# Reading the interface of a SufE minibinder

The target is the cysteine desulfuration protein SufE from Chitinophagaceae.

Target sequence: MHLNKVQDKIIEEFESIIDQVKGKFRYFRHFAKLGTSLPETTTVERTDDKMIKLTRSKVWLDAAYKDGKVYYAGDSDSSIIKGILMLYIKVFSGRTPKEIIDSDVYFTHEISLHNYLPPDRRSELSSVLQRMRAFAARFKISNLNADDSNVSLAV

Starting binder sequence: MKRTKRVTIPSDLDRSGLEDTVTGWVTFDNKTMSLRLLSSNGTELNYTSEDFELSEEDVAEIEEFMSNEEGKDTLKVFLEMLGYNAFISEIQ

Folding the sequences together gives this model.
């Protein structure tokens, strides 16, 4: 399934409950509850080497490369940031580095994140997204170098 | 008519500008709510439901959740709207 179909599904699910999440408090509570619903398979240890230093929040993020695809795990001390981070992981995990790097993350605008979150929170999420793409870029470079090495040395 | 709950809110001094601990009082009065935060160094902040753009229905919902097992989660959402990432260690 293309990652844009995952984004479209997130948007459709949000639109189906839009009347229940109107207003600043109900909007925040909805995404905070997403952050408290943890599948153990996407959790990460809260170690300093995995921490992203943000303005108001701590985020822990890790990535693995397996069979040509990137897999993310993350956590945060902010329930709201964690809830949205889980959506980022849903969109990006299991994708190739190229898919992640070349994609546009539009679901955040379509669920009105910019209307409800203050600028510093939006900046924190942008930093997290940048770090996720940086992981993908490093894996892409490593894969490309291995491919070049195989072609060069086989002869 | 006033119902006041006292809470202790650990805060990250580097992130909040408040001390390591913050004592708070959440008061519900006539479908309004207020939050008074007092740090150990004497810094005081006061907020109302109007500052958070909360409706009377929102306030009633918050008060209901504060009276049951969801009280800590509800207060955490409220504090995150202020920009805190607080762990609620005690509600009295």
């Amino acid at each position: 399934m293309h990652l844009n179909k995952v984004q479209d599904k997130i948007i459709e699910e949000f639109e189906s409950i839009i009347d229940q999440v109107k207003g600043k408090f109900r909007y925040f509570r909805h995404f905070a509850k997403l952050g408290t619903s943890l599948p153990e398979t996407t959790t990460v240890e809260r170690t300093d080497d995995k921490m992203i230093k943000l303005t108001r929040s701590k985020v822990w993020l890790d990535a693995a490369y397996k069979d040509g695809k990137v897999y993310y795990a993350g956590d945060s001390d902010s329930s709201i940031i964690k809830g949205i981070l889980m959506l980022y992981i849903k969109v990006f995990s299991g994708r190739t580095p190229k898919e992640i790097i070349d994609s546009d993350v539009y679901f955040t605008h379509e669920i009105s994140l910019h209307n409800y979150l203050p600028p510093d929170r939006r900046s924190e999420l942008s930093s997290v997204l940048q770090r996720m793409r940086a992981f993908a870029a490093r894996f892409k470079i490593s894969n490309l170098n291995a491919d070049d090495s195989n072609v060069s040395l086989a002869v | 008519m006033k119902r006041t709950k006292r809470v202790t809110i650990p805060s990250d001094l580097d992130r909040s500008g408040l001390e390591d601990t913050v004592t708070g009082w959440v008061t519900f009065d006539n479908k309004t709510m207020s939050l008074r935060l007092l740090s150990s160094n004497g810094t005081e902040l006061n907020y109302t439901s109007e500052d958070f753009e909360l409706s009377e229905e929102d306030v009633a919902e918050i008060e209901e959740f504060m009276s049951n097992e969801e009280g800590k989660d509800t207060l955490k959402v409220f504090l995150e709207m202020l920009g805190y990432n607080a762990f609620i260690s005690e509600i009295q």

All structures here, and all judgements that binding rises, falls or holds steady, are computed rather than measured.

## 1. p.Glu61Trp

Does p.Glu61Trp leave predicted binding unchanged? No, it goes down. Glu61, in the binder's first helix, forms salt bridges with the target's Arg26 and Arg29. Tryptophan has no charge to offer them, which may be why the variant cannot be placed reliably on the target. The starting sequence remains the working design, the one that replacements are made in and compared with.

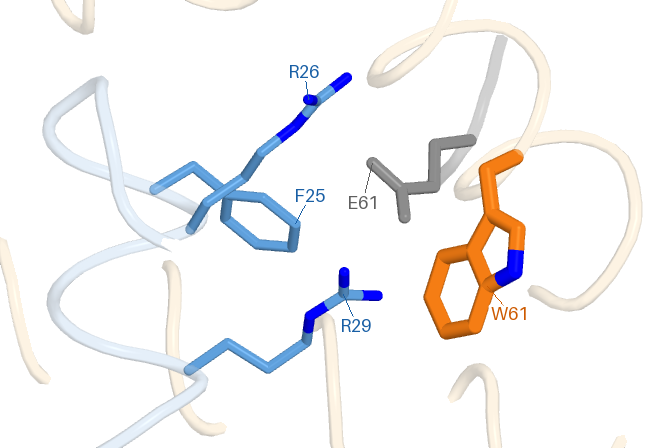
The p.Glu61Trp site with target Phe25, Arg26 and Arg29; close-ups show the old side chain in gray, the new in orange and target residues in blue. Here and below, any dashes link polar atoms that lie close in one sampled model; the text follows the consensus of the predictions, so the two can differ.

## 2. p.Val77Trp

Is complex formation favoured or disfavoured by p.Val77Trp? Disfavoured, the prediction says. Val77, in the binder's second helix, nestles against target Phe25, Phe28 and Arg29. No convincing complex emerges with tryptophan, whose double ring is probably too large for that space. Valine stays.

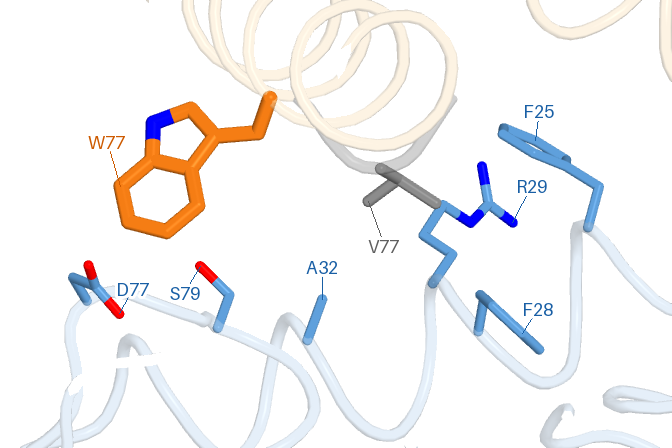
The p.Val77Trp variant laid onto the earlier pose, with target Phe25, Phe28, Arg29 and Ala32.

## 3. p.Leu54Lys

Would the p.Leu54Lys variant bind less well than the working design? Yes, it is predicted to. Leu54 reaches from a binder loop to the ring of target Phe25. Charged lysine is presumably a poor partner for this nonpolar surface, and the variant's position on the target is uncertain. Leucine is kept.

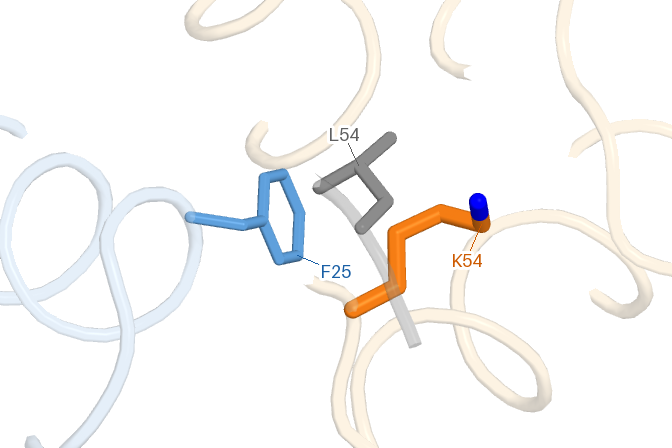
The p.Leu54Lys variant laid onto the earlier pose, with target Phe25.

## 4. p.Glu80Tyr

In your opinion, does p.Glu80Tyr push affinity up or down? Down, as computed. Glu80, in the binder's second helix, hydrogen-bonds to target Ser78 and to the backbone of Ser79 and Ile80. A compact carboxylate suits such a cluster of hydrogen-bond donors, and tyrosine likely cannot imitate it. The variant has no dependable bound structure and is set aside.

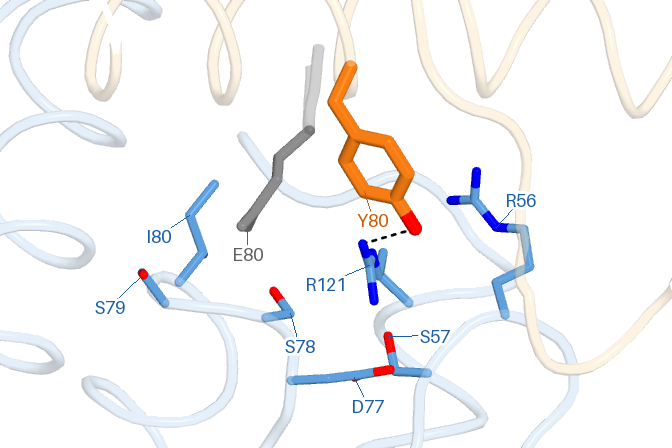
The p.Glu80Tyr site with target Ser78, Ser79, Ile80 and their neighbours.

## 5. p.Leu82His

Is the p.Leu82His variant expected to keep, gain or lose binding? It is expected to lose some. Leu82, in the binder's second helix, only grazes target Arg56, and the variant yields no trustworthy complex, so the contacts do not explain the result. Leucine stays.

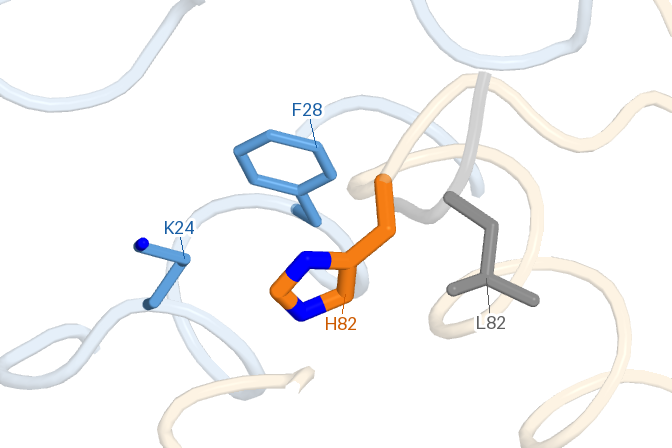
The p.Leu82His variant laid onto the earlier pose, with target Lys24 and Phe28.

## 6. p.Glu61Met

Does p.Glu61Met leave binding unchanged? No, modelled binding goes down. Methionine is slimmer and more flexible than tryptophan, yet it too leaves the binder's placement unresolved. That points to the missing charge beside target Arg26 and Arg29, more than to bulk. The binder keeps Glu61.

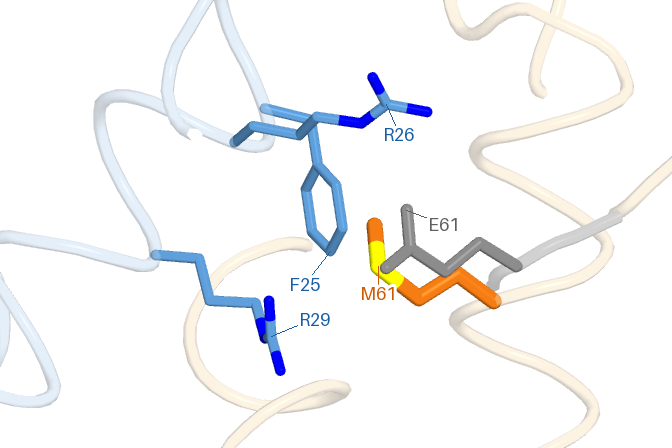
The p.Glu61Met site with target Phe25, Arg26 and Arg29.

## 7. p.Asp58Ala

Does p.Asp58Ala favour or disfavour complex formation? It is predicted to disfavour it. Asp58, about a turn from Glu61 in the binder's first helix, also forms a salt bridge with target Arg26. Alanine gives no clear binding mode, suggesting that one acid does not make the other redundant. Aspartate is retained.

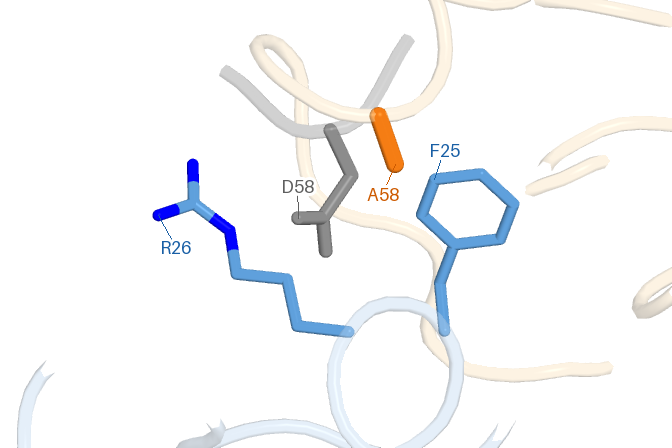
The p.Asp58Ala variant laid onto the earlier pose, with target Phe25 and Arg26.

## 8. p.Phe52Ile/p.Glu61Arg

Would the p.Phe52Ile/p.Glu61Arg variant bind less well than the working design? Yes, its computed binding is weaker. The binder's loop residue Phe52 only brushes target Lys24, whereas Glu61 pairs with target Arg26 and Arg29, which an arginine would likely repel. Still, the variant cannot be positioned with confidence, and the effects of the two replacements cannot be separated. Neither is kept.

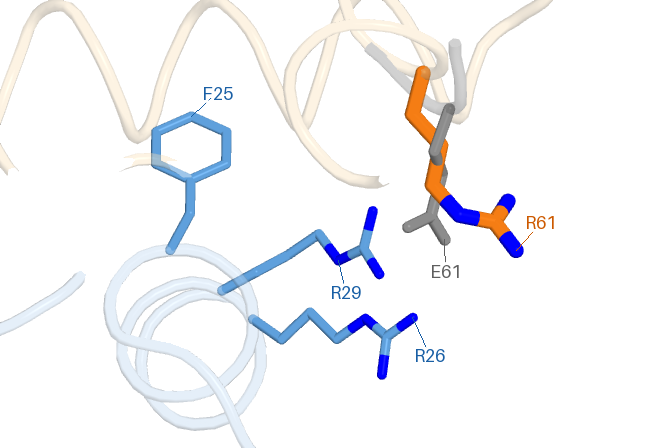
The p.Glu61Arg site with target Phe25, Arg26 and Arg29.

## 9. p.Glu80Ala

Would you say p.Glu80Ala moves affinity up or down? Down, by prediction. Alanine's side chain cannot hydrogen-bond to the target's Ser78 to Ile80 stretch, and no reliable complex appears. Since a small residue and a large one both fare worse here, the carboxylate itself seems to matter. The binder keeps Glu80.

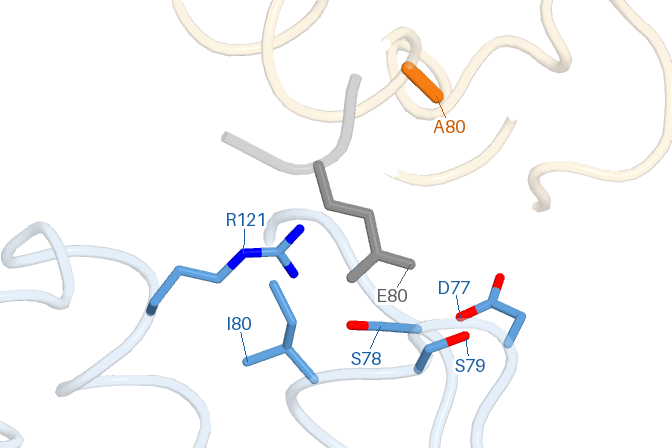
The p.Glu80Ala variant laid onto the earlier pose, with target Ser78, Ser79, Ile80 and Arg121.

## 10. p.Asn85Asp

Should we expect p.Asn85Asp to keep, gain or lose binding? The prediction is a loss. Asn85, in a binder loop, hydrogen-bonds to target Ser57, Arg121 and the backbone of Arg56. An acid might look attractive near arginines, but aspartate gives up the amide's ability to donate hydrogen bonds. That may be why the bound arrangement becomes doubtful. Asparagine stays.

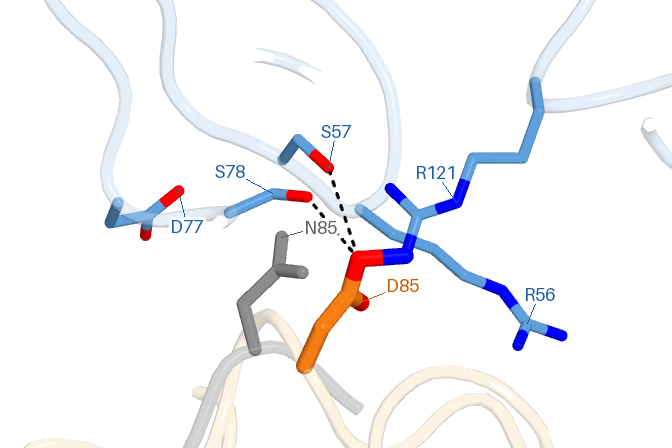
The p.Asn85Asp site with target Arg56, Ser57, Asp77, Ser78 and Arg121.

## 11. p.Phe65Asp

Does p.Phe65Asp leave binding unchanged? No, predicted binding goes up greatly. Phe65, in the binder's first helix, lies against target Arg29, and aspartate turns that contact into a salt bridge. It extends the binder's acidic row of Glu57, Asp58 and Glu61, and probably complements this basic patch much better than an aromatic ring does. The variant becomes the working design.

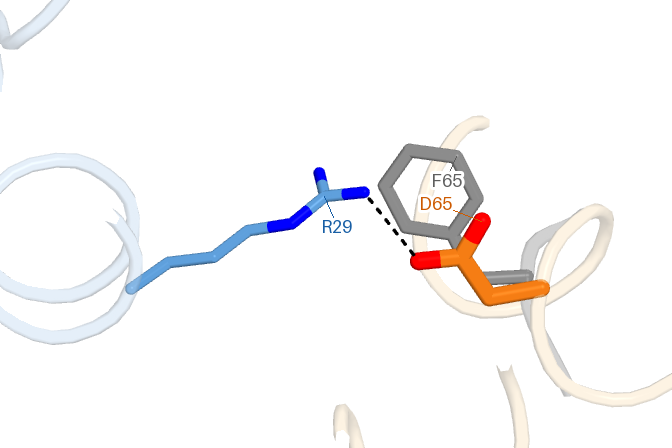
The p.Phe65Asp site with target Arg29.

## 12. p.Asp73Leu/p.Phe87Glu

Is complex formation favoured or disfavoured by p.Asp73Leu/p.Phe87Glu? Favoured, as modelled. Asp73, in the binder's second helix, has no lasting contact with the target, whereas leucine rests against target Ala32, Lys33 and Thr36, whose methyl and methylene groups suit a nonpolar partner. Binder loop position 87 makes no consistent contact before or after.

Elsewhere, binder Lys76 now meets target Ser79, and binder Glu80 gains a salt bridge with target Arg121. The leucine's packing is a plausible contributor, but neither replacement is tested alone. Both enter the working design.

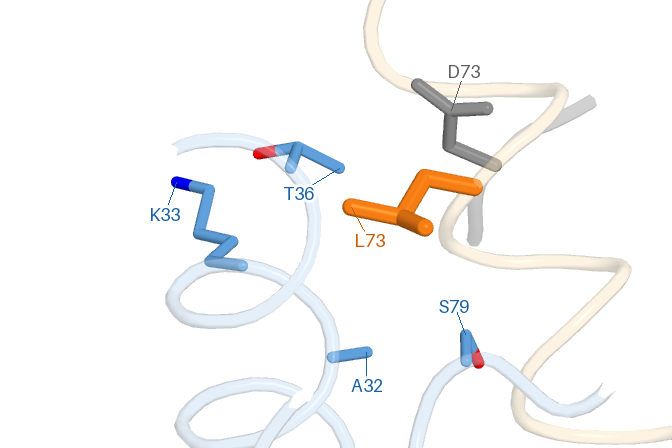
The p.Asp73Leu site with target Ala32, Lys33, Thr36 and Ser79.

## 13. p.Arg15Phe

Would the p.Arg15Phe variant bind less well than the working design? No, it is predicted to bind about as well. Arg15, in a binder loop, lies against target Arg56, while phenylalanine makes no persistent contact. Losing some packing may be offset by removing one of two neighbouring positive charges. The replacement is not carried forward.

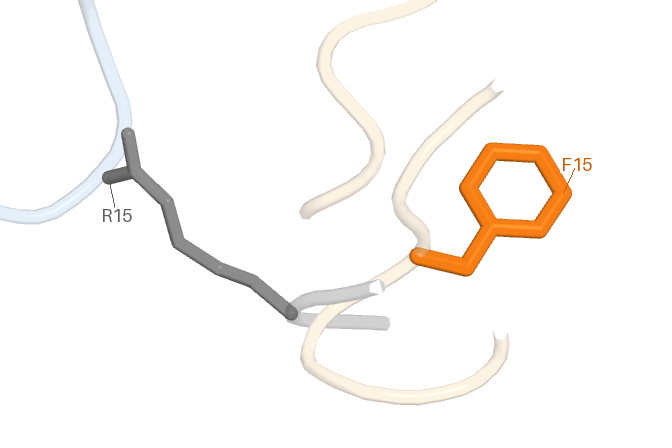
The p.Arg15Phe site, with the old binder laid onto the new pose and no target residue near enough to draw.

## 14. p.Val77Met/p.Glu80Arg

Which way do you think p.Val77Met/p.Glu80Arg pushes affinity? Far down, according to the prediction. Both positions lie in the binder's second helix, and the variant finds no credible place on the target. Methionine may crowd valine's niche among target Phe25, Phe28 and Arg29. Arginine likely cannot reproduce glutamate's hydrogen bonds to target Ser78, Ser79 and Ile80, and could repel Arg121. Either or both may be responsible, and neither is kept.

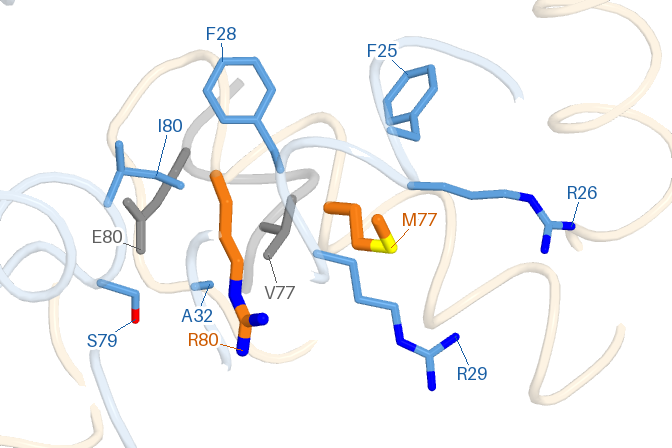
The p.Val77Met/p.Glu80Arg sites with target Phe25, Phe28, Arg29, Ser79 and Ile80.

## 15. p.Phe78Leu

Is the p.Phe78Leu variant likely to keep, gain or lose binding? It is expected to gain. Both side chains at this position in the binder's second helix touch target Phe25, and with leucine, binder Asp58 also settles against that ring. The smaller nonpolar residue may let the two helices fit more closely around it. Leu78 joins the working design.

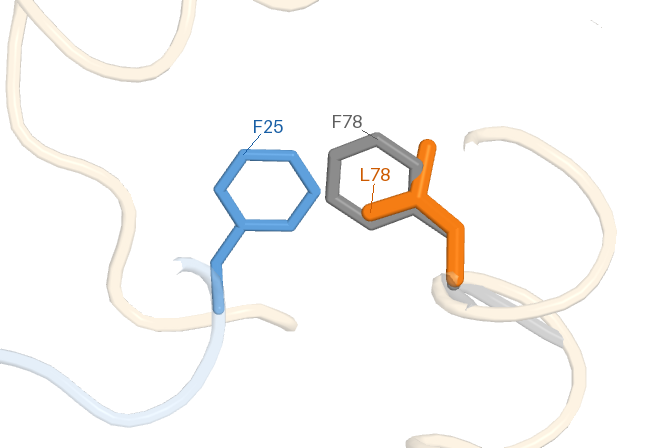
The p.Phe78Leu site with target Phe25.

## 16. p.Glu70Asp

Does p.Glu70Asp leave binding unchanged? Yes, computed binding is about the same. Glu70, in the binder's second helix, just reaches target Lys33, and the shorter aspartate has no regular partner. The hydrogen bond from binder Gly83's backbone to target Arg56 also disappears, with no evident cost. Position 70 seems peripheral, and the working design keeps glutamate.

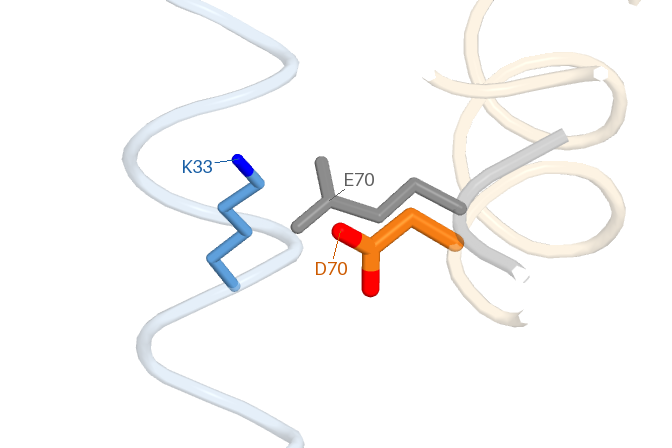
The p.Glu70Asp site with target Lys33.

## 17. p.Leu78Gln

Is complex formation favoured or disfavoured by p.Leu78Gln? Disfavoured, in the prediction. Glutamine still lies against target Phe25, but its polar amide is probably more costly to bury beside the ring than leucine's hydrocarbon. Keeping a contact does not guarantee keeping its value. Leucine stays.

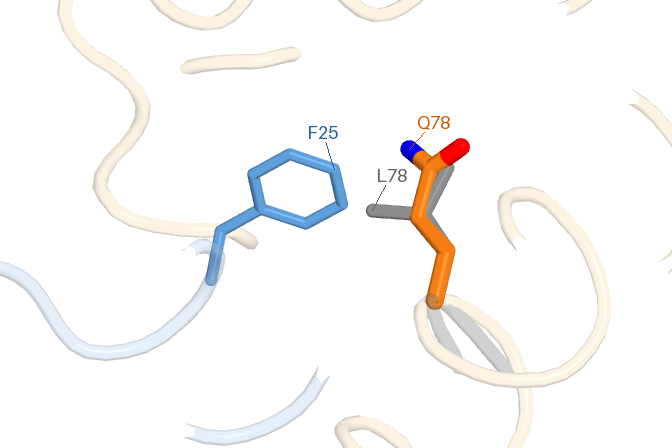
The p.Leu78Gln site with target Phe25.

## What this target wants from a binder

The best design of the series carries p.Phe65Asp/p.Asp73Leu/p.Phe78Leu/p.Phe87Glu. Its interface is modelled with confidence, and it is predicted to bind far better than the start.

Final binder sequence: MKRTKRVTIPSDLDRSGLEDTVTGWVTFDNKTMSLRLLSSNGTELNYTSEDFELSEEDVAEIEEDMSNEEGKLTLKVLLEMLGYNAEISEIQ

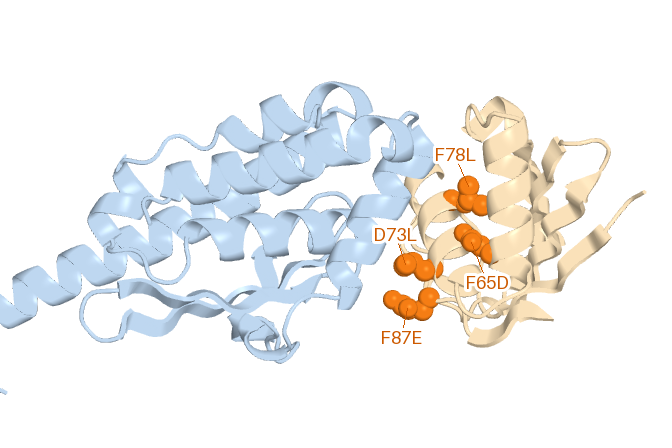
The whole final complex, with the target in pale blue, the binder in pale orange and side chains that differ from the start as orange spheres.

The predictions favour an acidic face on the binder's first helix, with Glu57, Asp58, Glu61 and Asp65 opposite target Arg26 and Arg29. Adding the acid at 65 brings a large predicted gain, while removing the one at 58 or 61 is unfavourable.

They also favour moderately sized nonpolar side chains around target Phe25, supplied by binder Leu54, Ile62, Val77, Leu78 and Met81. Binder Leu73 extends the packing to target Ala32, Lys33 and Thr36, although it is assessed only together with Glu87.

Two polar binder residues appear to need specific chemistry: a carboxylate at 80 for the target's Ser78 to Ile80 stretch, and an amide at 85, which in the final complex hydrogen-bonds to target Asp77, Arg121 and the Arg56 backbone.

On the binder, the predictions argue against lysine at 54, great bulk at 77, glutamine at 78, losing the acid at 80, aspartate at 85 and, for unclear reasons, histidine at 82. The replacements tried at 15 and 70 make little difference.